# Refining a minibinder against a TonB C-terminal domain-containing protein

The starting design is a 94-residue minibinder that rests its first and fourth helices against a TonB C-terminal domain-containing protein from Sunxiuqinia.

Target, possibly a single domain of that protein: MLTLNTSSAQNQKEKEETVWLIASELPNFQYKSGSSMYESFALYVQDSLRLPAPECQGKVLVSFVVEKDSTISTVEIRQGLDNCPGYDKEVRRLLQSMPAWTPGKNNGETVRFSMRMPIIFQLKP

Starting design: NFEIAYFRLQAILEEMKGGDAKPSPEQLEKAKEKLRKLEEKFKKKGKEKLAKYARAAIKAVEENENKDVPVEKIRDAVMLALADEFEKLQNGEN

Co-folded model of the target and the binder:
Amino acid sequence: MLTLNTSSAQNQKEKEETVWLIASELPNFQYKSGSSMYESFALYVQDSLRLPAPECQGKVLVSFVVEKDSTISTVEIRQGLDNCPGYDKEVRRLLQSMPAWTPGKNNGETVRFSMRMPIIFQLKP
Amino acid sequence: NFEIAYFRLQAILEEMKGGDAKPSPEQLEKAKEKLRKLEEKFKKKGKEKLAKYARAAIKAVEENENKDVPVEKIRDAVMLALADEFEKLQNGEN
């Protein structure tokens, strides 16, 4: 019945530290006619990105965790856009507006997985 | 394609332990050697697009190895290089 609080704290820390970067199956994202996860991601960005200003052109590198429940968490900007106020807010809106992801798996078990994805800021063609 | 390159290249780069620490010269050479072997394997199998991704990863490592940066920054540079290569291949072949 009683479990040690120290045990629970250690399990919580280890759970946070078990965000995977490599697994037997990557998270997947299907969007429109994308033939792969990255093609779907790129197509979603192309359709959905709201450029804060015309000078906001370049690549933002973002990391985020695909959670076991298909949601996105732990959004970090790894490389931003120096001359584009508002890019951070837009990246966060864009990611939070995505349809649900399929979580990654390692040997059949669903895992939390950290993705590093470029988001291309450019005027729509 | 990009997804295949992402997975294969990330696996090699994750062998460089230490995240926030600078890579050792040994870690860098080991990673580059594995990336070169992967590129050669793709070329032998006629997988030219995948070979180009491996080449892009090698260049990203080389451009950053002397910048006194953490391992994570080198991984970031590789990811940006893969994105650049994807755009290049999209524009050249459809």

Binder helix 1 lies along a largely nonpolar surface formed by target I22, A23, L26, M37 and Y38. Helix 4 covers target L61, P118 and I120 and forms salt bridges with target K59, R78 and R116.

All structures and effects on binding here are computer predictions, not laboratory measurements. Each round alters the baseline, meaning the best design so far.

## Round 1: F2M, E14K, D76Y

How does the design respond to F2M, E14K and D76Y? It ranks far lower, so the baseline stays. Binder F2 touches target Y38, E14 touches target I22, and D76 pairs with target R78 and R116. The variant cannot be placed reliably on the target. Losing those salt bridges is a plausible cause, though no change is tested alone.

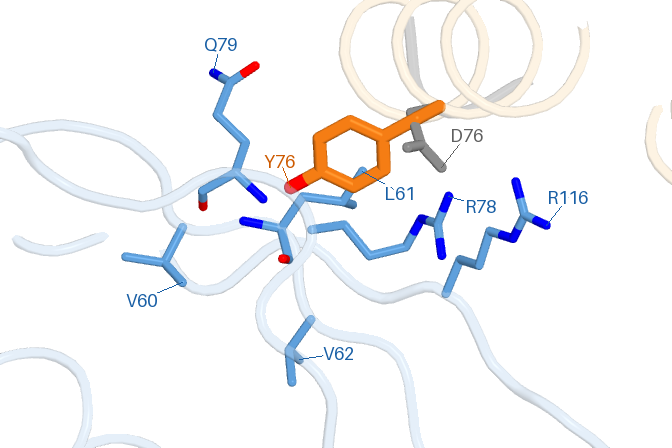
D76Y laid onto the earlier pose near target L61, R78 and R116, with the old side chain gray, the new one orange and target residues blue. Throughout, dashed lines are the polar contacts of just the one model drawn; the text follows the consensus of the predictions, so the two can differ.

## Round 2: D76E, D84E

What happens when D76E and D84E lengthen two acids? The modelled interface deteriorates, and both are dropped. Binder E76 still touches target L61 and R78 but forms neither salt bridge, while E84 loses its pairing with target K59. Binder M79 also leaves target R116. Charge is unchanged, so the extra carbon probably misplaces one or both carboxylates.

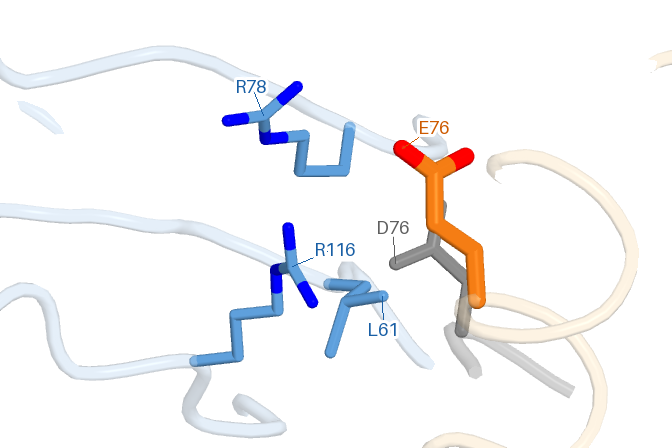
D76E beside target L61, R78 and R116.

## Round 3: E72K, F86I, E87P

Where do E72K, F86I and E87P leave the design? It scores far below the baseline and is set aside. Binder E72 normally pairs with target R78 and R116, F86 meets target Y38 and E39, and E87 pairs with target K59. No dependable arrangement emerges for the variant. Lysine may repel the arginines, and proline may distort helix 4.

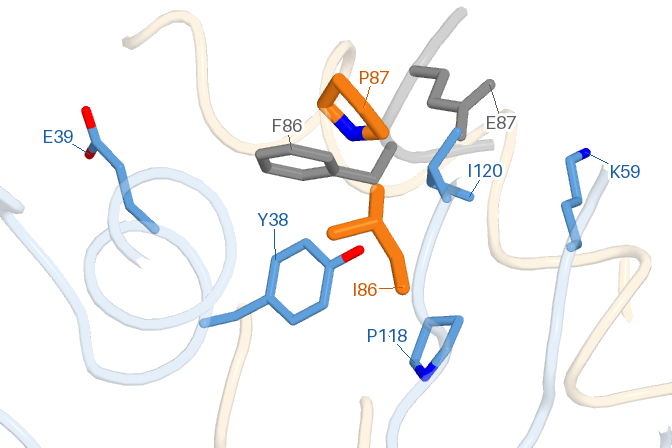
F86I and E87P near target Y38, E39, K59 and I120.

## Round 4: Y6R, E72H

What follows from Y6R with E72H? The pair is predicted to be very damaging and is discarded. Binder Y6 rests on target L26 and hydrogen-bonds to the backbone of target R116, whose side chain pairs with binder E72. The variant's placement is uncertain, but adding a positive charge and removing a negative one probably suits this basic region poorly.

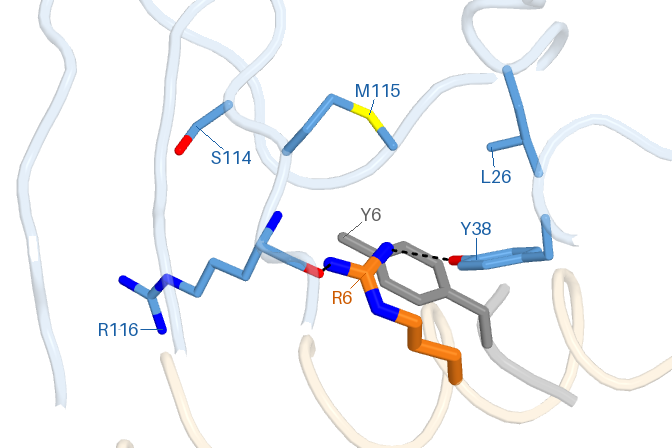
Y6R near target L26, M115 and R116.

## Round 5: E3D, L80M

How do E3D and L80M fare? The modelled interface improves, and both enter the baseline. Binder D3 keeps the hydrogen bond to the backbone of target M37 and adds one to that of target Y38, suggesting that the shorter acid fits neatly. Binder M80 covers target K59 and L61 as leucine does, while F7 gains target P27, M37 and M115. Either change could be responsible.

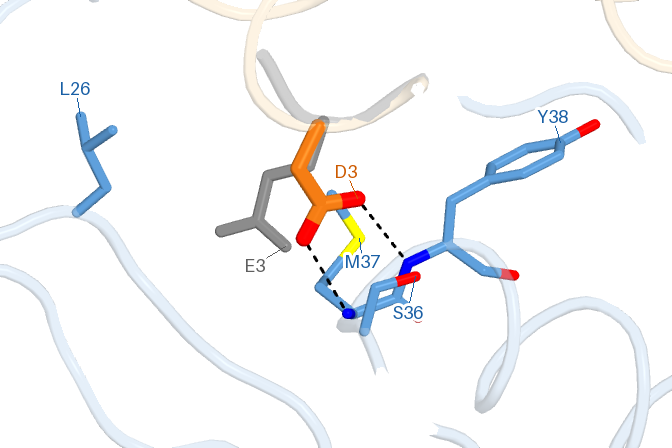
E3D beside target S36, M37 and Y38.

## Round 6: F7V, R75L

What is the effect of F7V plus R75L? The variant ranks lower and is not kept. The binder shifts, and its V7 retains target L26 but misses target P27, M37, F113 and M115, which the ring reaches. Binder L75 still touches target R116, now without a like charge. The reduced nonpolar coverage at position 7 seems the likelier cost.

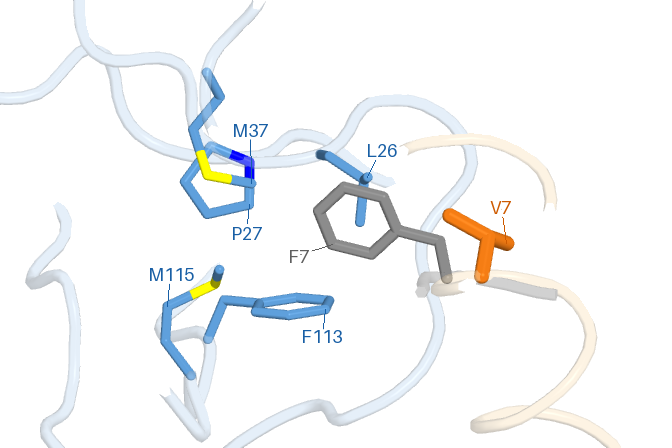
F7V among target L26, P27, M37, F113 and M115.

## Round 7: I4V, G19L, F86W

What do I4V, G19L and F86W do together? They are predicted to be advantageous and are carried forward. Binder W86 keeps target Y38 and also reaches target I120, as does binder A83. The larger ring may span this nonpolar patch better. Binder positions 4 and 19 make no lasting contact before or after, though they could act indirectly.

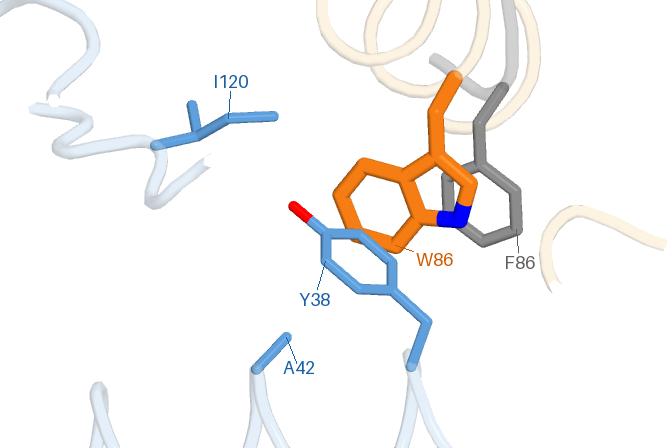
F86W beside target Y38, A42 and I120.

## Round 8: F7D, D84E

How does a variant with F7D and D84E compare? It scores below the baseline, which stands. Of the ring's partners, binder D7 keeps only target L26, and a charge is probably unwelcome on that greasy surface. Binder E84 touches target K59 but, as in round 2, loses the salt bridge.

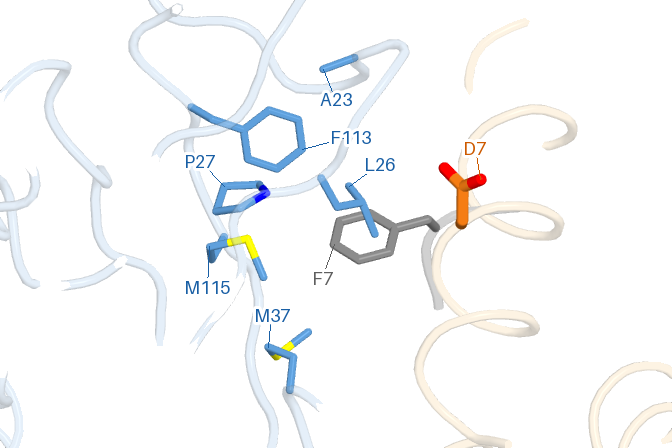
F7D near target L26, M37, F113 and M115.

## Round 9: N1D, F42Y, R75L

Where does the combination N1D, F42Y and R75L rank? It is about level with the baseline and is not adopted. Binder position 1 still only grazes target S36, and position 42 stays off the interface. Binder L75 removes a positive charge beside target R116, while Q10 gains a hydrogen bond to the backbone of target L21. These contacts look helpful and do not explain the tie.

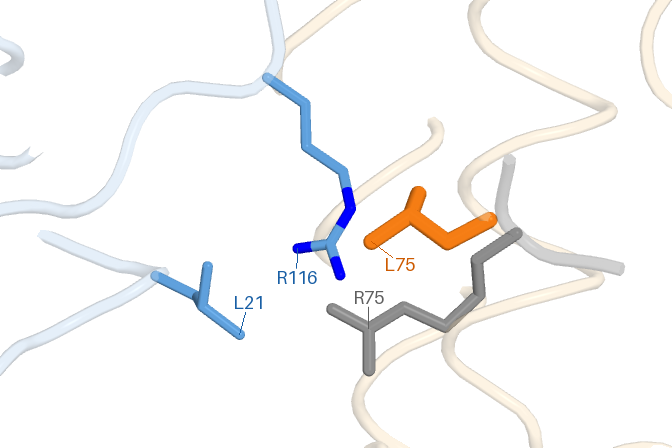
R75L with target L21 and R116.

## Round 10: D3W, A11Y, E14M

What comes of placing D3W, A11Y and E14M on helix 1? The modelled interface deteriorates sharply, so none is kept. Binder W3 spreads over target M37, Y38, M115 and M117 but gives up the backbone hydrogen bonds. Binder Y11 keeps target I22, and M14 adds it. Meanwhile binder Y6 loses its packing against target M115, R116 and M117, so tryptophan may be crowding out its neighbour.

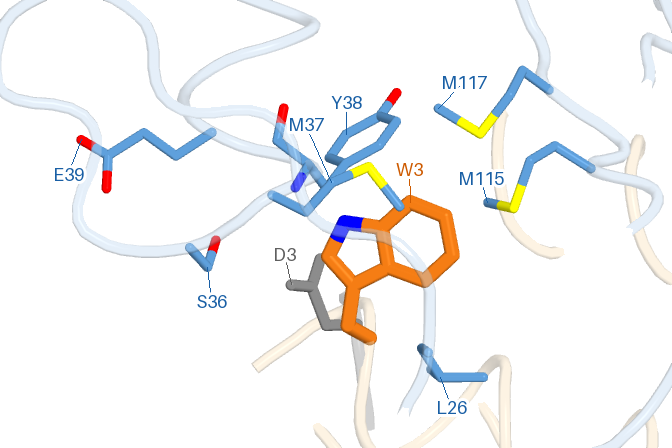
D3W among target M37, Y38, M115 and M117.

## Round 11: D3S, F7L, E87N

How are D3S, F7L and E87N received? They are predicted to be tolerated, with no clear gain, and the baseline stays. Binder S3 loses the backbone hydrogen bonds, N87 loses the salt bridge to target K59, and L7 covers a smaller patch at target E25, L26 and F113. New contacts, including binder M80 with target P118, may compensate.

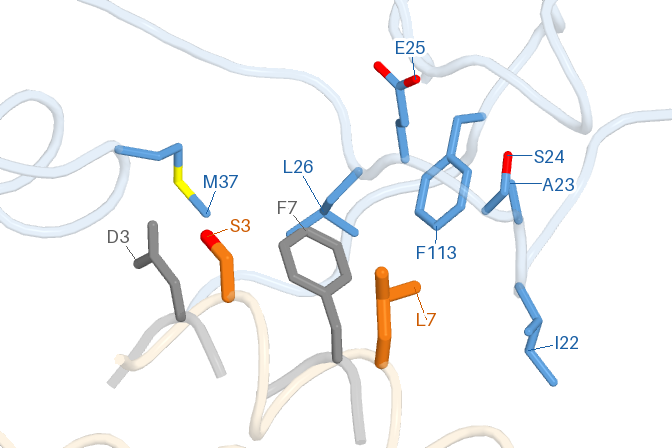
F7L and D3S near target E25, L26, M37 and F113.

## Round 12: F2Y, N91Q

What results from F2Y with N91Q? The design ranks far lower, and both are dropped. Binder F2 nestles against target Y38 and P118, whereas Y2 holds no stable contact. Binder Q91 merely brushes target Q122, from a position previously out of contact. The added hydroxyl at position 2, perhaps hard to accommodate, is the stronger suspect.

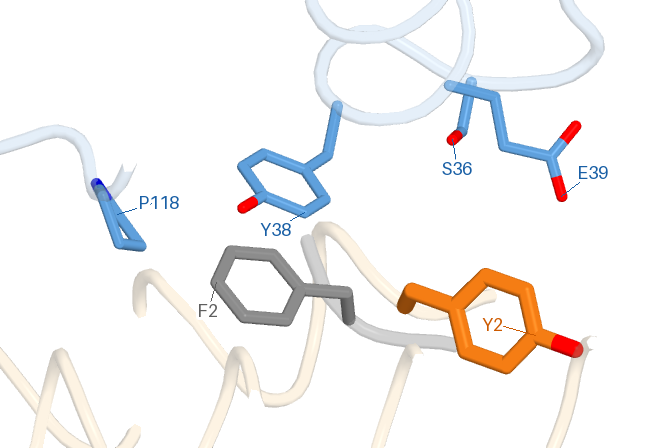
F2Y near target Y38 and P118.

## Round 13: A21E, R75L

How does R75L fare alongside A21E? This pair scores above the baseline and replaces it. Binder L75 again lies against target R116 without a like charge, and binder Q10 and L19 gain contact with target L21. Binder position 21 stays off the interface. Relief of repulsion may help, but rounds 6 and 9 show that the outcome depends on the accompanying changes.

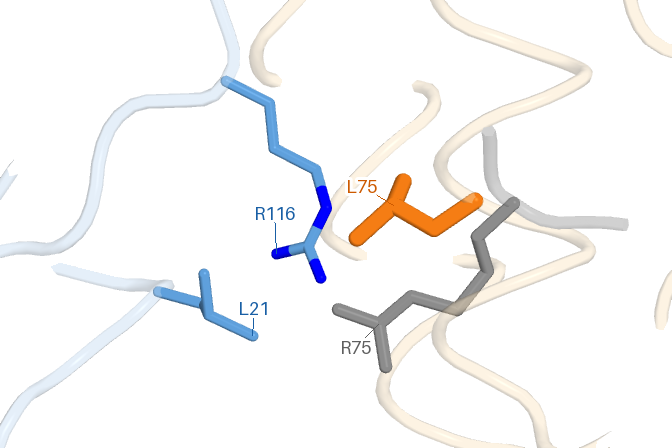
R75L beside target L21 and R116.

## Round 14: F2Y, F7I, A11K

What happens with F2Y, F7I and A11K? The set is predicted to be severely damaging and is rejected. The binder sits differently, with its residue 2 moving from target Y38 and P118 to target L51 and F121. Binder I7 leaves the patch around target L26, and K11 loses target I22. Together the changes seem to unseat helix 1.

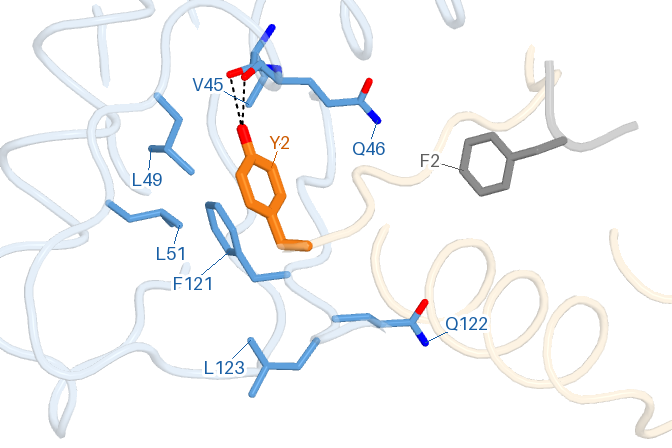
F2Y near target L51 and F121, with the old binder laid onto the new pose.

## Round 15: L19I, D76W

Where do L19I and D76W place the design? It scores far below the baseline, which is retained. Binder W76 touches target L61, R78 and R116 but cannot form aspartate's salt bridges, and binder E72 loses its bridge to target R116 too. Binder I19 leaves target L21. Bulk appears to be a poor substitute for charge pairing here.

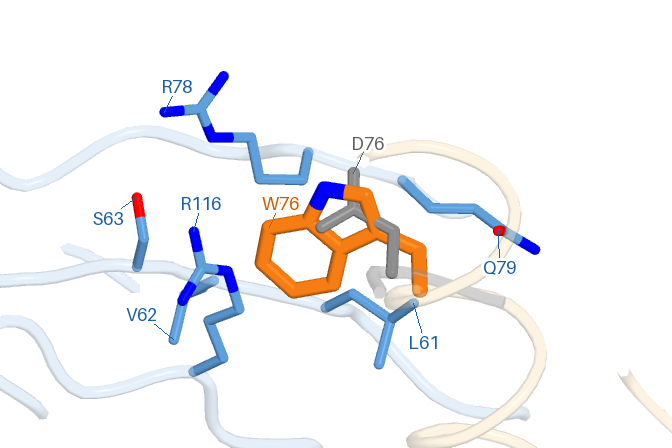
D76W among target L61, R78 and R116.

## Round 16: E72R, L75V, E87S

What do E72R, L75V and E87S bring? The modelled interface deteriorates greatly, and the baseline holds. Binder R72 trades salt bridges with both arginines for a like charge near target R78. Binder V75 keeps target R116, while S87 nearly loses target I120. Repulsion at position 72 is a likely contributor, consistent with round 3.

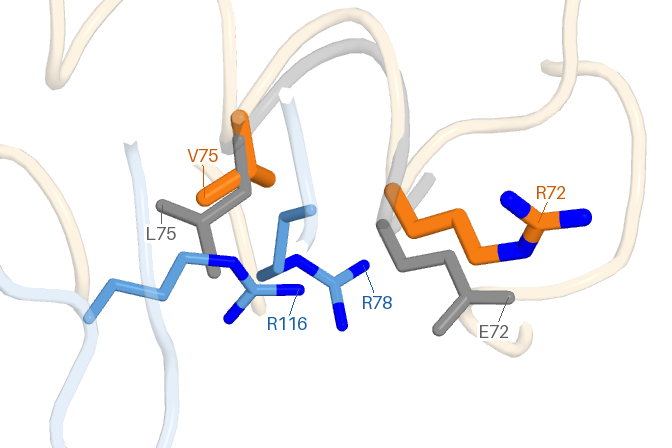
E72R and L75V facing target R78 and R116.

## Round 17: F2L, L75A, M80L

How does the binder handle F2L, L75A and M80L? It ranks far lower, so none carries forward. Binder L2 loses target P118, A75 scarcely reaches target R116, and L80 loses target K59 and V60. The binder shifts, and its F7 leaves target M37, F113 and M115. Thinner packing at several sites may add up.

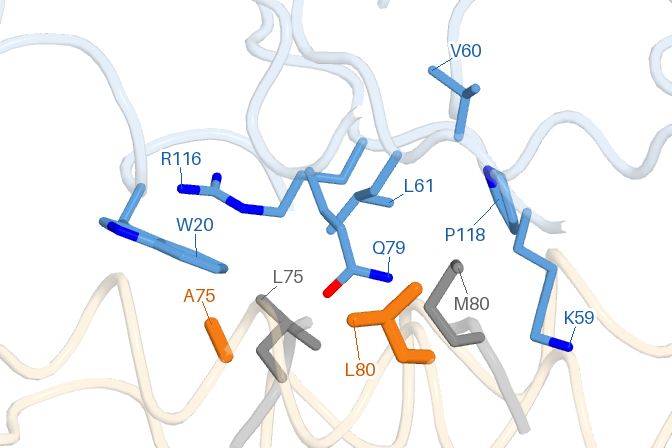
M80L and L75A near target K59, L61, Q79 and R116.

## Round 18: D3L, E72D, D76L

What is predicted for D3L, E72D and D76L? The variant scores far below the baseline and is discarded. Binder D72 preserves both salt bridges, but L76 only packs against target L61 and R78. Binder L3 cannot make aspartate's hydrogen bonds to the backbone of target M37 and Y38. The lost polar interactions probably account for much of the drop.

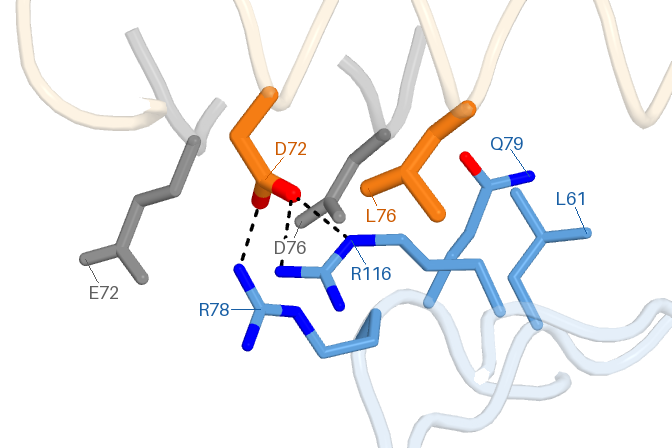
D76L and E72D beside target L61, R78 and R116.

## Round 19: R8F, F42Y, L50K

What difference do R8F, F42Y and L50K make? The design ranks higher and becomes the baseline. None of these positions touches the target consistently, before or after. Binder Y6 gains target L26 and M37, and Q10 gains target I22, while F7 loses target M37, F113 and M115. The contacts do not explain the gain, which may arise within the binder's own fold.

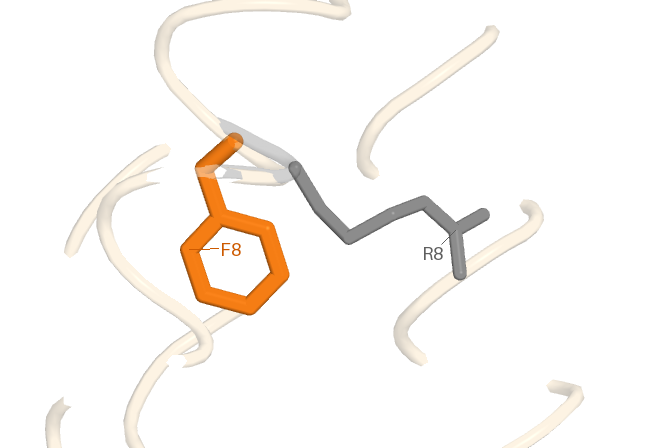
R8F, with no target residue close enough to draw.

## The resulting design

The round 19 design is the best overall, ranking far higher than the start with a confidently predicted interface. It carries E3D, I4V, R8F, G19L, A21E, F42Y, L50K, R75L, L80M and F86W.

Final sequence: NFDVAYFFLQAILEEMKGLDEKPSPEQLEKAKEKLRKLEEKYKKKGKEKKAKYARAAIKAVEENENKDVPVEKILDAVMMALADEWEKLQNGEN

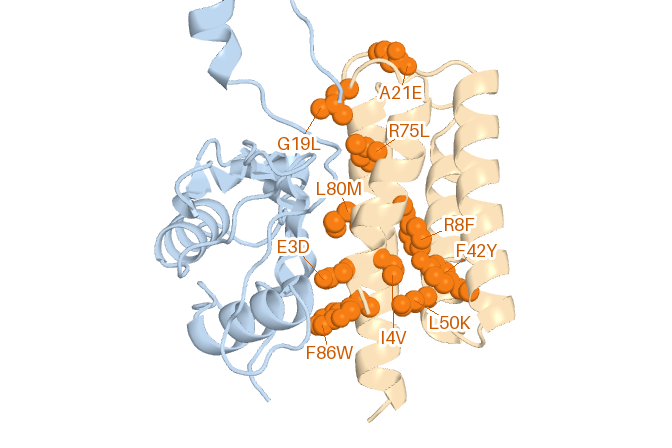
The final complex, with the target pale blue, the binder pale orange and side chains that differ from the start as orange spheres.

## What this target wants

Because the changes come in groups, preferences at single positions are inferences. On helix 4, the predictions favor acids facing the target's basic residues: binder E72 and D76 near target R78 and R116, and binder D84 at target K59. Length seems to matter, since glutamate at 76 or 84 loses the salt bridges. Around these acids, the favored side chains are nonpolar: binder L75 against target R116, M79 and M80 over target L61, and W86 across target Y38, A42 and I120.

On helix 1, the predictions favor binder F2 against target Y38 and P118, Y6 at the backbone of target R116, and a small polar residue such as D3 beside target M37. Binder position 7 appears to accept phenylalanine or leucine, and the acid at 87 seems dispensable in at least one setting.

The predictions argue against replacing binder F2 or D76, putting a positive charge at 6 or 72, adding nonpolar bulk at 3, or placing proline at 87.